The target is a DUF2849 domain-containing protein from Saccharibacter.

Target sequence: MKRLSHLSPDECVLLTAARLLDGRIVWRGQDGRWFDRVAQATCLTAEESAAALEEATAQAARQGVMGVYPVVARKGAPPQPVSMKEHIRAFGPTVHPEFSYAPQPEASS

Starting minibinder: SHKELFIILMNRIKDPKERERVGLNTMTNIFPAEIDDDKFSAKEILEKFLQGLKLLQKFLKNGDPPEVFLEKFMKLIQ

All structures and binding outcomes here are predictions from modelled interfaces, not measurements.

## Step 1: N29D and L53A

The binder's Asn29 hydrogen-bonds to the target's Arg89 and Gly23 backbone, while its Leu53 rests on target Phe99. What do N29D and L53A do together?

Predicted binding is weaker, so the start remains the working design. Asp29 forms a salt bridge with Arg89 but loses Gly23, probably because a carboxylate cannot donate a hydrogen bond. Ala53 makes no lasting contact, so either mutation could be responsible.

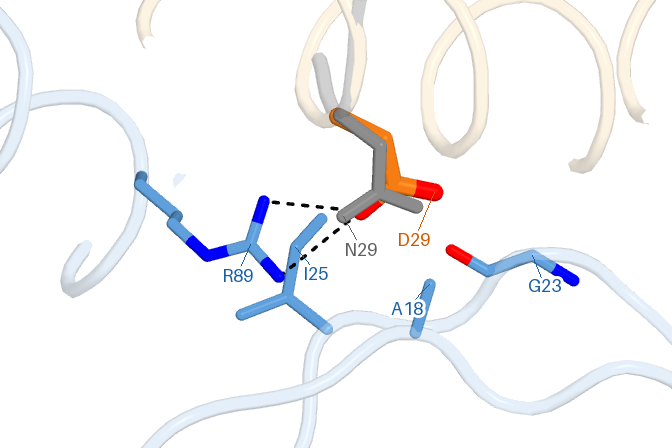
N29D beside target Gly23 and Arg89, with the old side chain gray, the new one orange and target residues blue. Only one of the repeated predictions is pictured each time, with dashes for its possible hydrogen bonds; the text goes by what most predictions agree on, which may be fewer bonds.

## Step 2: L50M

Leu50, in the binder's third helix, lies against target Pro93 and His96. How does L50M compare?

The prediction is essentially unchanged, and Leu50 stays. Methionine keeps only Pro93, which suggests that either hydrophobic side chain serves and that His96 adds little.

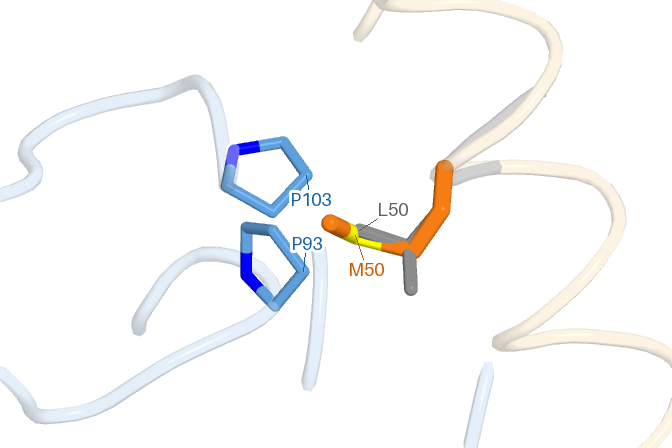
L50M near target Pro93, with the old binder laid onto the new pose.

## Step 3: L5K and F49L

Binder Leu5 touches target Met66, and binder Phe49 covers target Ile88 and Pro93. What follows from L5K with F49L?

The variant is far less likely to bind, by the model, and is dropped. It has no reliable docked position, so its contacts cannot be read. Adding charge at one hydrophobic contact and shrinking another could each be costly.

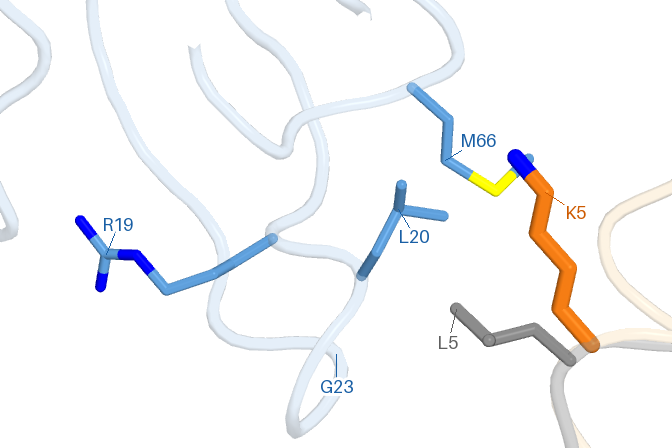
L5K near target Leu20 and Met66, with the variant laid onto the earlier design's pose.

## Step 4: P32R

Pro32, in the binder's second helix, sits against target Lys85 and hydrogen-bonds to it through the backbone. What is the effect of P32R?

The modelled interaction gets stronger, and this becomes the working design. Arg32 forms a salt bridge with target Glu86, hydrogen-bonds to Tyr69 and lies along Lys85 and Arg89. These gains appear to outweigh the nearby positive charge of Lys85, and removing proline may also suit the helix.

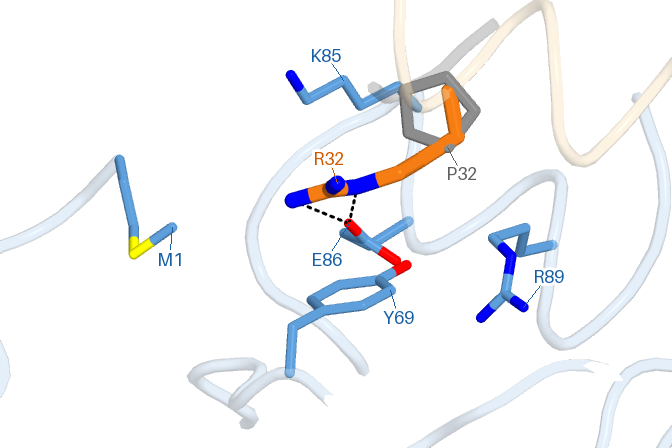
P32R among target Tyr69, Lys85, Glu86 and Arg89.

## Step 5: L24K and F49Y

The binder's Leu24 only grazes target Gln104, while its Phe49 lies over target Ile88 and Pro93. How does the pair L24K and F49Y fare?

It comes out ahead in the prediction, and both mutations are carried forward. Tyr49 keeps the same hydrophobic partners, and Lys24 has no persistent target contact. The contacts neither explain the gain nor show which mutation supplies it.

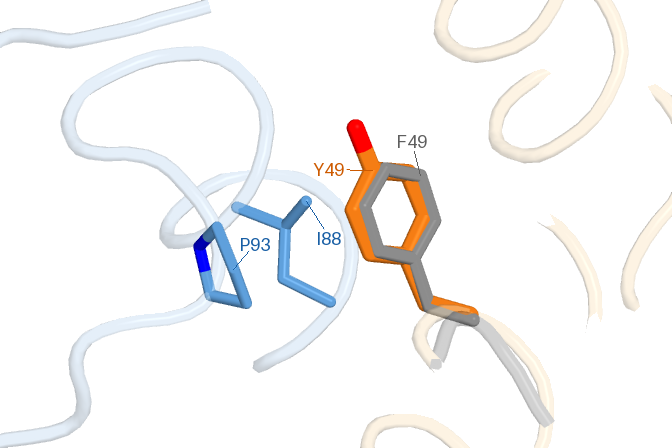
F49Y beside target Ile88 and Pro93.

## Step 6: R32S and L46M

Binder Arg32 engages target Tyr69, Lys85, Glu86 and Arg89, and binder Leu46 touches target Pro93. What happens with R32S and L46M?

The predicted effect is positive, and both join the working design. Ser32 gives up Tyr69 and Glu86 but hydrogen-bonds to Arg89 and holds Lys85 through its backbone. Met46 reaches Ile88 as well as Pro93, and binder Ile35 gains a backbone hydrogen bond to Lys85. A small neutral residue may fit more comfortably between the target's positive charges, though neither mutation is tested alone.

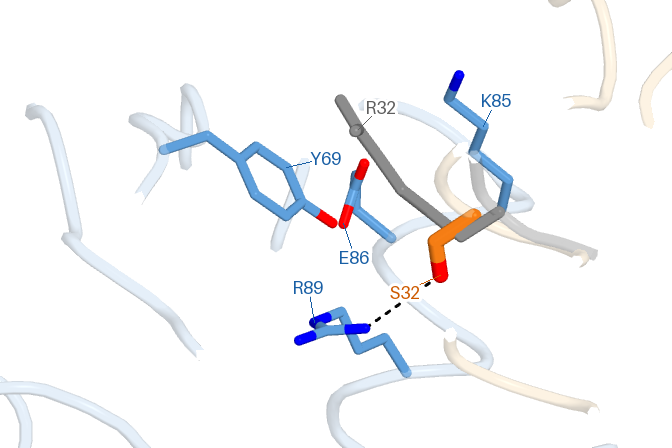
R32S among target Tyr69, Lys85, Glu86 and Arg89.

## Step 7: N25K

The binder's Asn25 hydrogen-bonds to the backbone of target Asp22 and nestles against Gly23 and Arg24. How does N25K affect the interface?

The modelled interaction weakens, so Asn25 is retained. Lys25 touches target Arg24 and Ser109 but makes no bond to Asp22. The likely cost is trading a short, well-placed amide for a long, positive side chain next to an arginine.

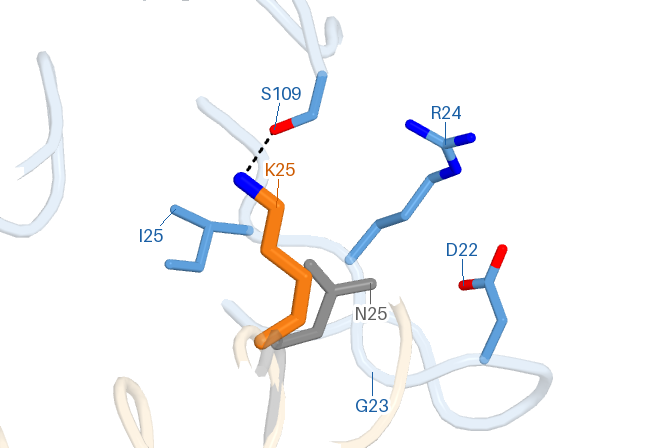
N25K near target Asp22, Gly23, Arg24 and Ser109.

## Step 8: N25S and A42M

Binder Asn25 holds the target's Asp22 backbone, and binder Ala42 meets target Met84. Where do N25S and A42M leave the design?

It falls behind in the prediction, and neither is kept. Ser25 bonds to the Gly23 backbone instead, while Met42 still touches Met84. Binder Arg21 loses its salt bridge with Asp22, and the bond from Ser32 to Arg89 also goes. Serine may hold this target loop in a poorer register, but A42M could contribute.

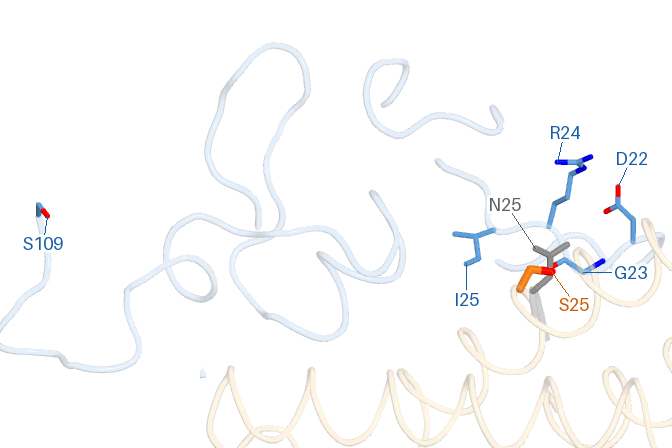
N25S near target Asp22, Gly23 and Arg24.

## Step 9: M46G

The binder's Met46 lies across target Ile88 and Pro93. What does M46G change?

Predicted binding stays about level, and the working design keeps Met46. Glycine merely brushes target Met84 and Ile88, so the side chain here seems dispensable. That hints that the gain in step 6 owes more to Ser32.

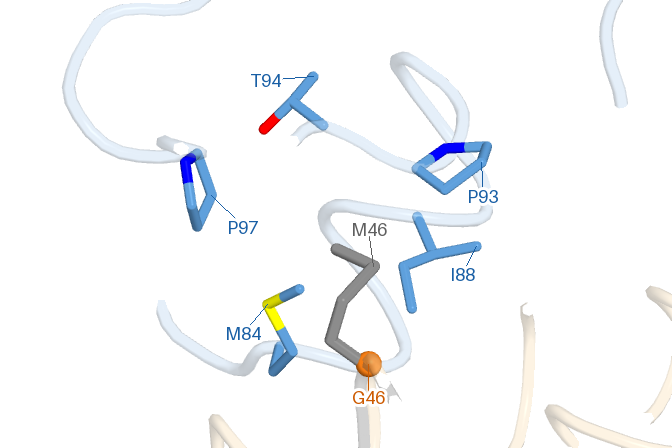
M46G near target Met84, Ile88 and Pro93.

## Step 10: V22S and N29Q

Binder Val22 rests against target Asp22, and binder Asn29 links the target's Gly23 backbone to Arg89. What is the result of V22S with N29Q?

Binding is predicted to be weaker, and the pair is set aside. Ser22 hydrogen-bonds to the Asp22 backbone, while Gln29 keeps asparagine's partners and adds Ala18 and the Arg24 backbone. However, binder Arg21 and Asn25 lose their polar links to Asp22, and binder Leu9 leaves target Leu21. The new bonds seem to displace a better arrangement.

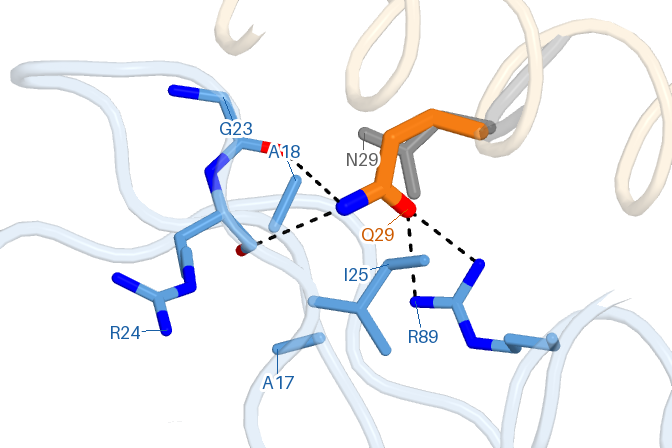
N29Q among target Ala18, Gly23, Arg24 and Arg89.

## Step 11: D37N and I45T

Asp37, in a binder loop, touches target Lys85, and binder Ile45 contacts Met84 and Lys85. How do D37N and I45T compare?

The model sees little difference, so the working design stands. Both new residues keep the same partners, although binder Ile35 loses its backbone bond to Lys85. Neither the charge at 37 nor the full hydrophobic bulk at 45 appears essential.

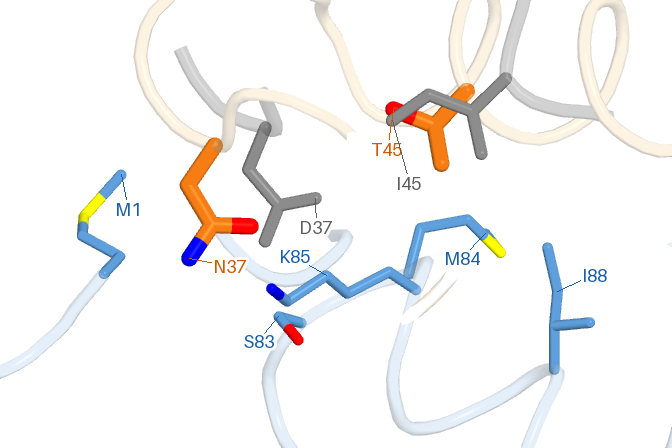
I45T and D37N beside target Met84 and Lys85.

## Step 12: A42D and M46L

Binder Ala42 sits by target Met84, and binder Met46 spans Ile88 and Pro93. What comes of A42D with M46L?

The predicted effect is neutral, and neither is adopted. Asp42 still touches Met84, Leu46 keeps only Pro93, and binder Ser32 loses its bond to Arg89. Both positions look tolerant, and that particular serine bond may not be crucial.

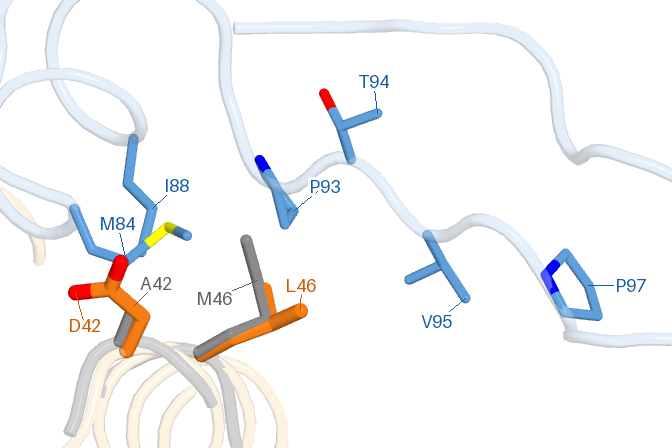
M46L and A42D near target Met84, Ile88 and Pro93.

## Step 13: V22F

The binder's Val22 makes its contact with the target's Asp22. How does V22F fare?

This variant is less likely to bind, by the model, so valine stays. Phe22 still touches Asp22, but binder Leu9 loses target Leu21. The ring gains no new partner and may push the neighbouring hydrophobic contact apart.

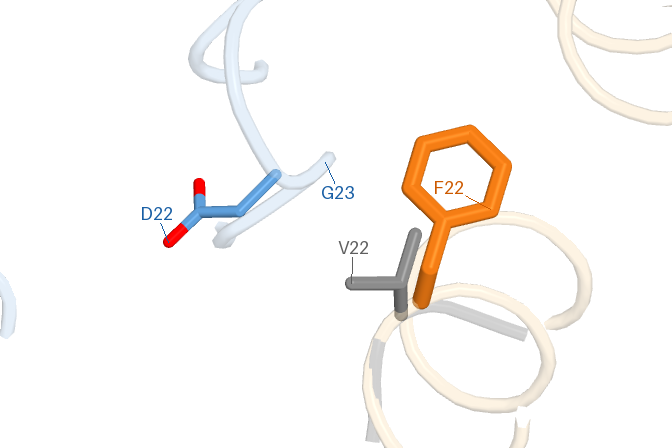
V22F beside target Asp22 and Gly23.

## Step 14: S32E

Binder Ser32 hydrogen-bonds to target Arg89 and, through its backbone, to Lys85. What does S32E do?

Predicted binding is much weaker, and the mutation is rejected. Glu32 keeps the backbone bond and lies against Lys85 and Arg89, but forms no salt bridge with either. It also sits close to target Glu86. Repulsion there is the likely cause, consistent with arginine and serine both being accepted at this position.

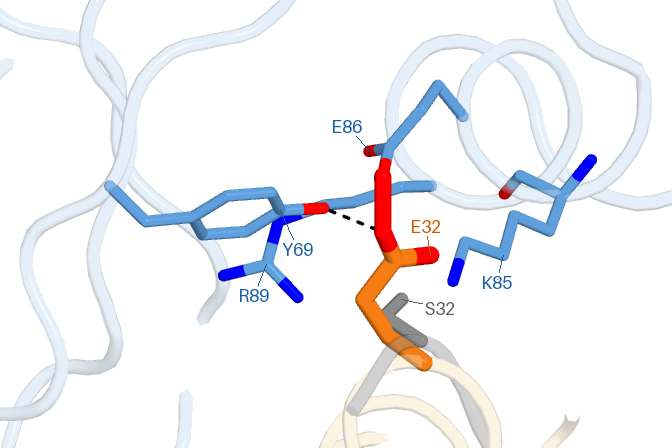
S32E among target Lys85, Glu86 and Arg89.

## Step 15: D37Y

The binder's Asp37 lies against target Lys85. What is the effect of D37Y?

The design comes out far behind in the prediction, so Asp37 remains. Tyr37 touches Met84, Lys85 and Ile88, but the binder shifts on the target. Binder His2 loses Met66, Thr28 loses target Ile25, and Asn29 loses its bond to Arg89. The ring seems to gain local contact at the expense of the overall fit.

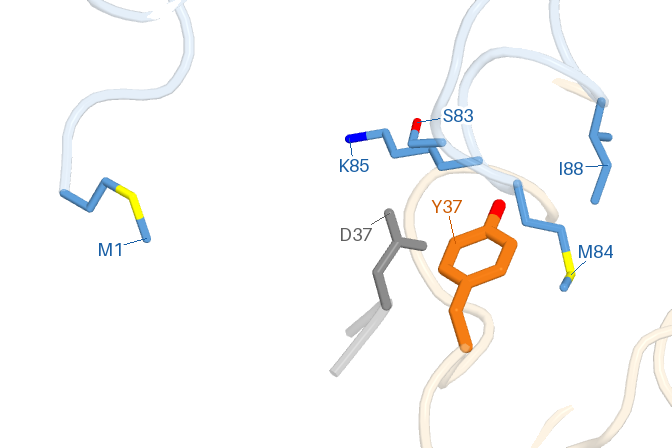
D37Y near target Met84, Lys85 and Ile88.

## Step 16: L5K and N29Y

Binder Leu5 now only skims target Arg19, Leu20, Gly23 and Met66, while binder Asn29 bonds to Gly23 and Arg89. What happens with L5K and N29Y?

The modelled interaction gets much weaker, and both are discarded. Lys5 bonds to the Leu20 backbone and touches Met66. Tyr29 lies against Ala18 and Arg89 and bonds to the Gly67 backbone, giving up asparagine's hydrogen bonds. Binder His2 and Leu9 lose their target contacts, suggesting that the first helix is dislodged. Either mutation could cause this, though L5K also features in step 3.

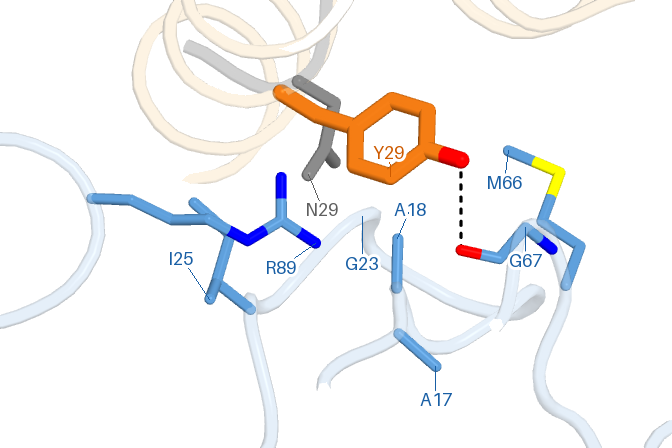
N29Y near target Ala18, Gly23, Gly67 and Arg89.

## Step 17: D37A

Binder Asp37 offers a negative side chain beside target Lys85. How does D37A compare?

Predicted binding holds roughly steady, and the working design is unchanged. Ala37 still touches Lys85, while binder Ile35 loses its backbone bond to it. Together with the asparagine and tyrosine results, this suggests that size matters more here than charge.

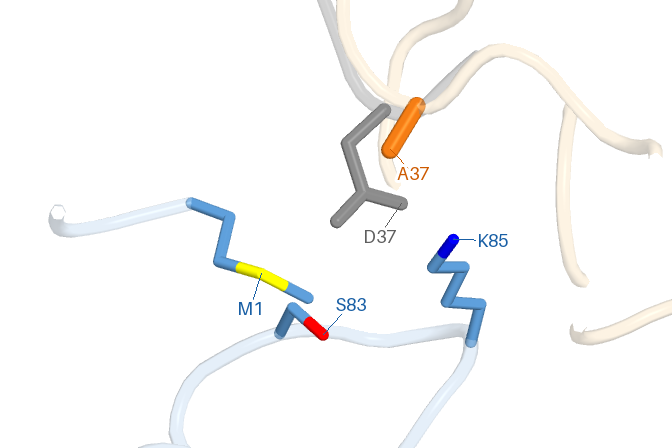
D37A near target Ser83 and Lys85.

## Step 18: N29H and I35V

Binder Asn29 bridges target Gly23 and Arg89, and binder Ile35 touches Lys85 and bonds to it through the backbone. What do N29H and I35V bring?

The predicted effect is negative, so neither is carried forward. Val35 keeps isoleucine's contacts, and His29 keeps asparagine's bonds while adding target Ala18 and Ile25. Yet binder Arg21 and Asn25 lose their polar links to Asp22, and Leu9 loses target Leu21. The same losses in step 10 point to extra bulk at 29, though no variant isolates it.

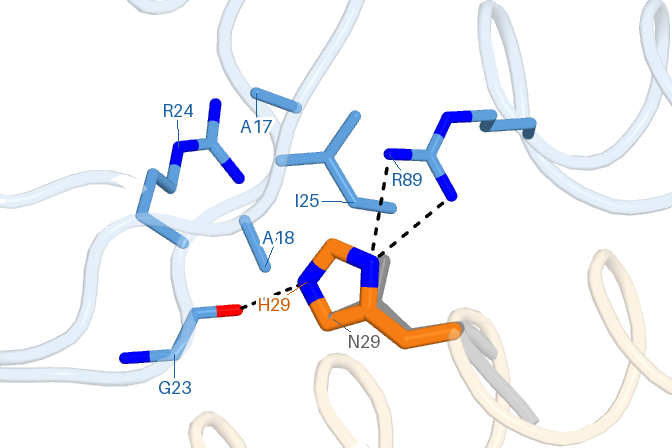
N29H among target Ala18, Gly23, Ile25 and Arg89.

## Step 19: H2M

His2, in the binder's first helix, touches target Met66. What does H2M change?

The prediction is about the same, and His2 stays. Met2 reaches Ala18 as well as Met66, and binder Leu5 settles against Met66. Extra hydrophobic contact at this edge apparently adds little.

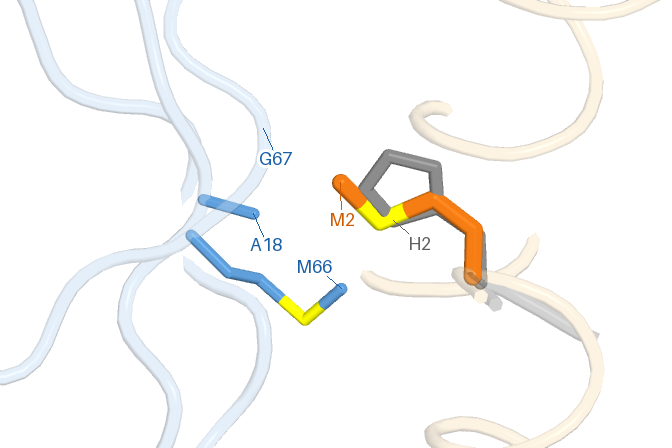
H2M near target Ala18 and Met66.

## The resulting design

The best design is the one from step 6, carrying L24K, P32S, L46M and F49Y. Its modelled interface is confident, and its predicted binding is much stronger than that of the start.

Final sequence: SHKELFIILMNRIKDPKERERVGKNTMTNIFSAEIDDDKFSAKEIMEKYLQGLKLLQKFLKNGDPPEVFLEKFMKLIQ

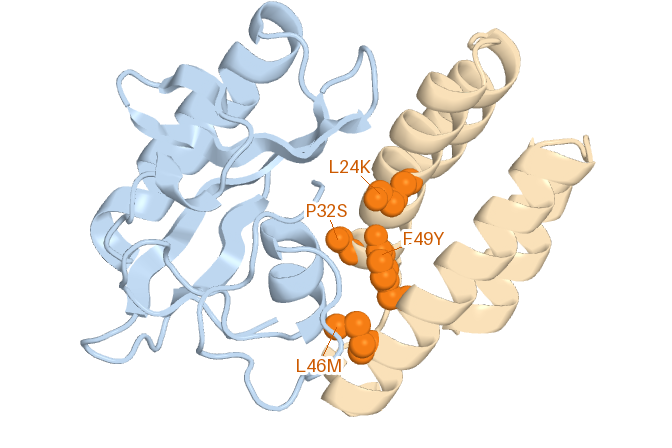
The whole final complex, with the target pale blue, the binder pale orange and the side chains that differ from the start as orange spheres.

## What this target wants

The predictions favor a precise fit between the binder's second helix and the target loop from Leu21 to Gly23. Binder Asn25 bonds to the Asp22 backbone, Arg21 supplies a salt bridge, and Asn29 links Gly23 to Arg89. Short, neutral amides look best at 25 and 29, although every replacement at 29 comes with a second mutation. Compact Val22 and hydrophobic Leu9 complete this patch, and every variant recorded as losing the contact between Leu9 and target Leu21 is predicted to bind more weakly.

Beside target Lys85, Glu86 and Arg89, the model favors serine or arginine at binder position 32, with Ile35 and a small residue at 37 lying along Lys85. The hydrophobic patch of target Ile88 and Pro93 appears to suit an aromatic ring at 49, with tyrosine in the best design. Positions 2, 42, 45, 46 and 50 each accept substitutions with little predicted change.

The predictions argue against a negative charge at 32, bulky rings at 22 and 37, lysine at 25 and, less certainly, lysine at 5 or larger residues at 29. They favor preserving the existing hydrogen-bond network and overall pose over adding contacts that disturb them.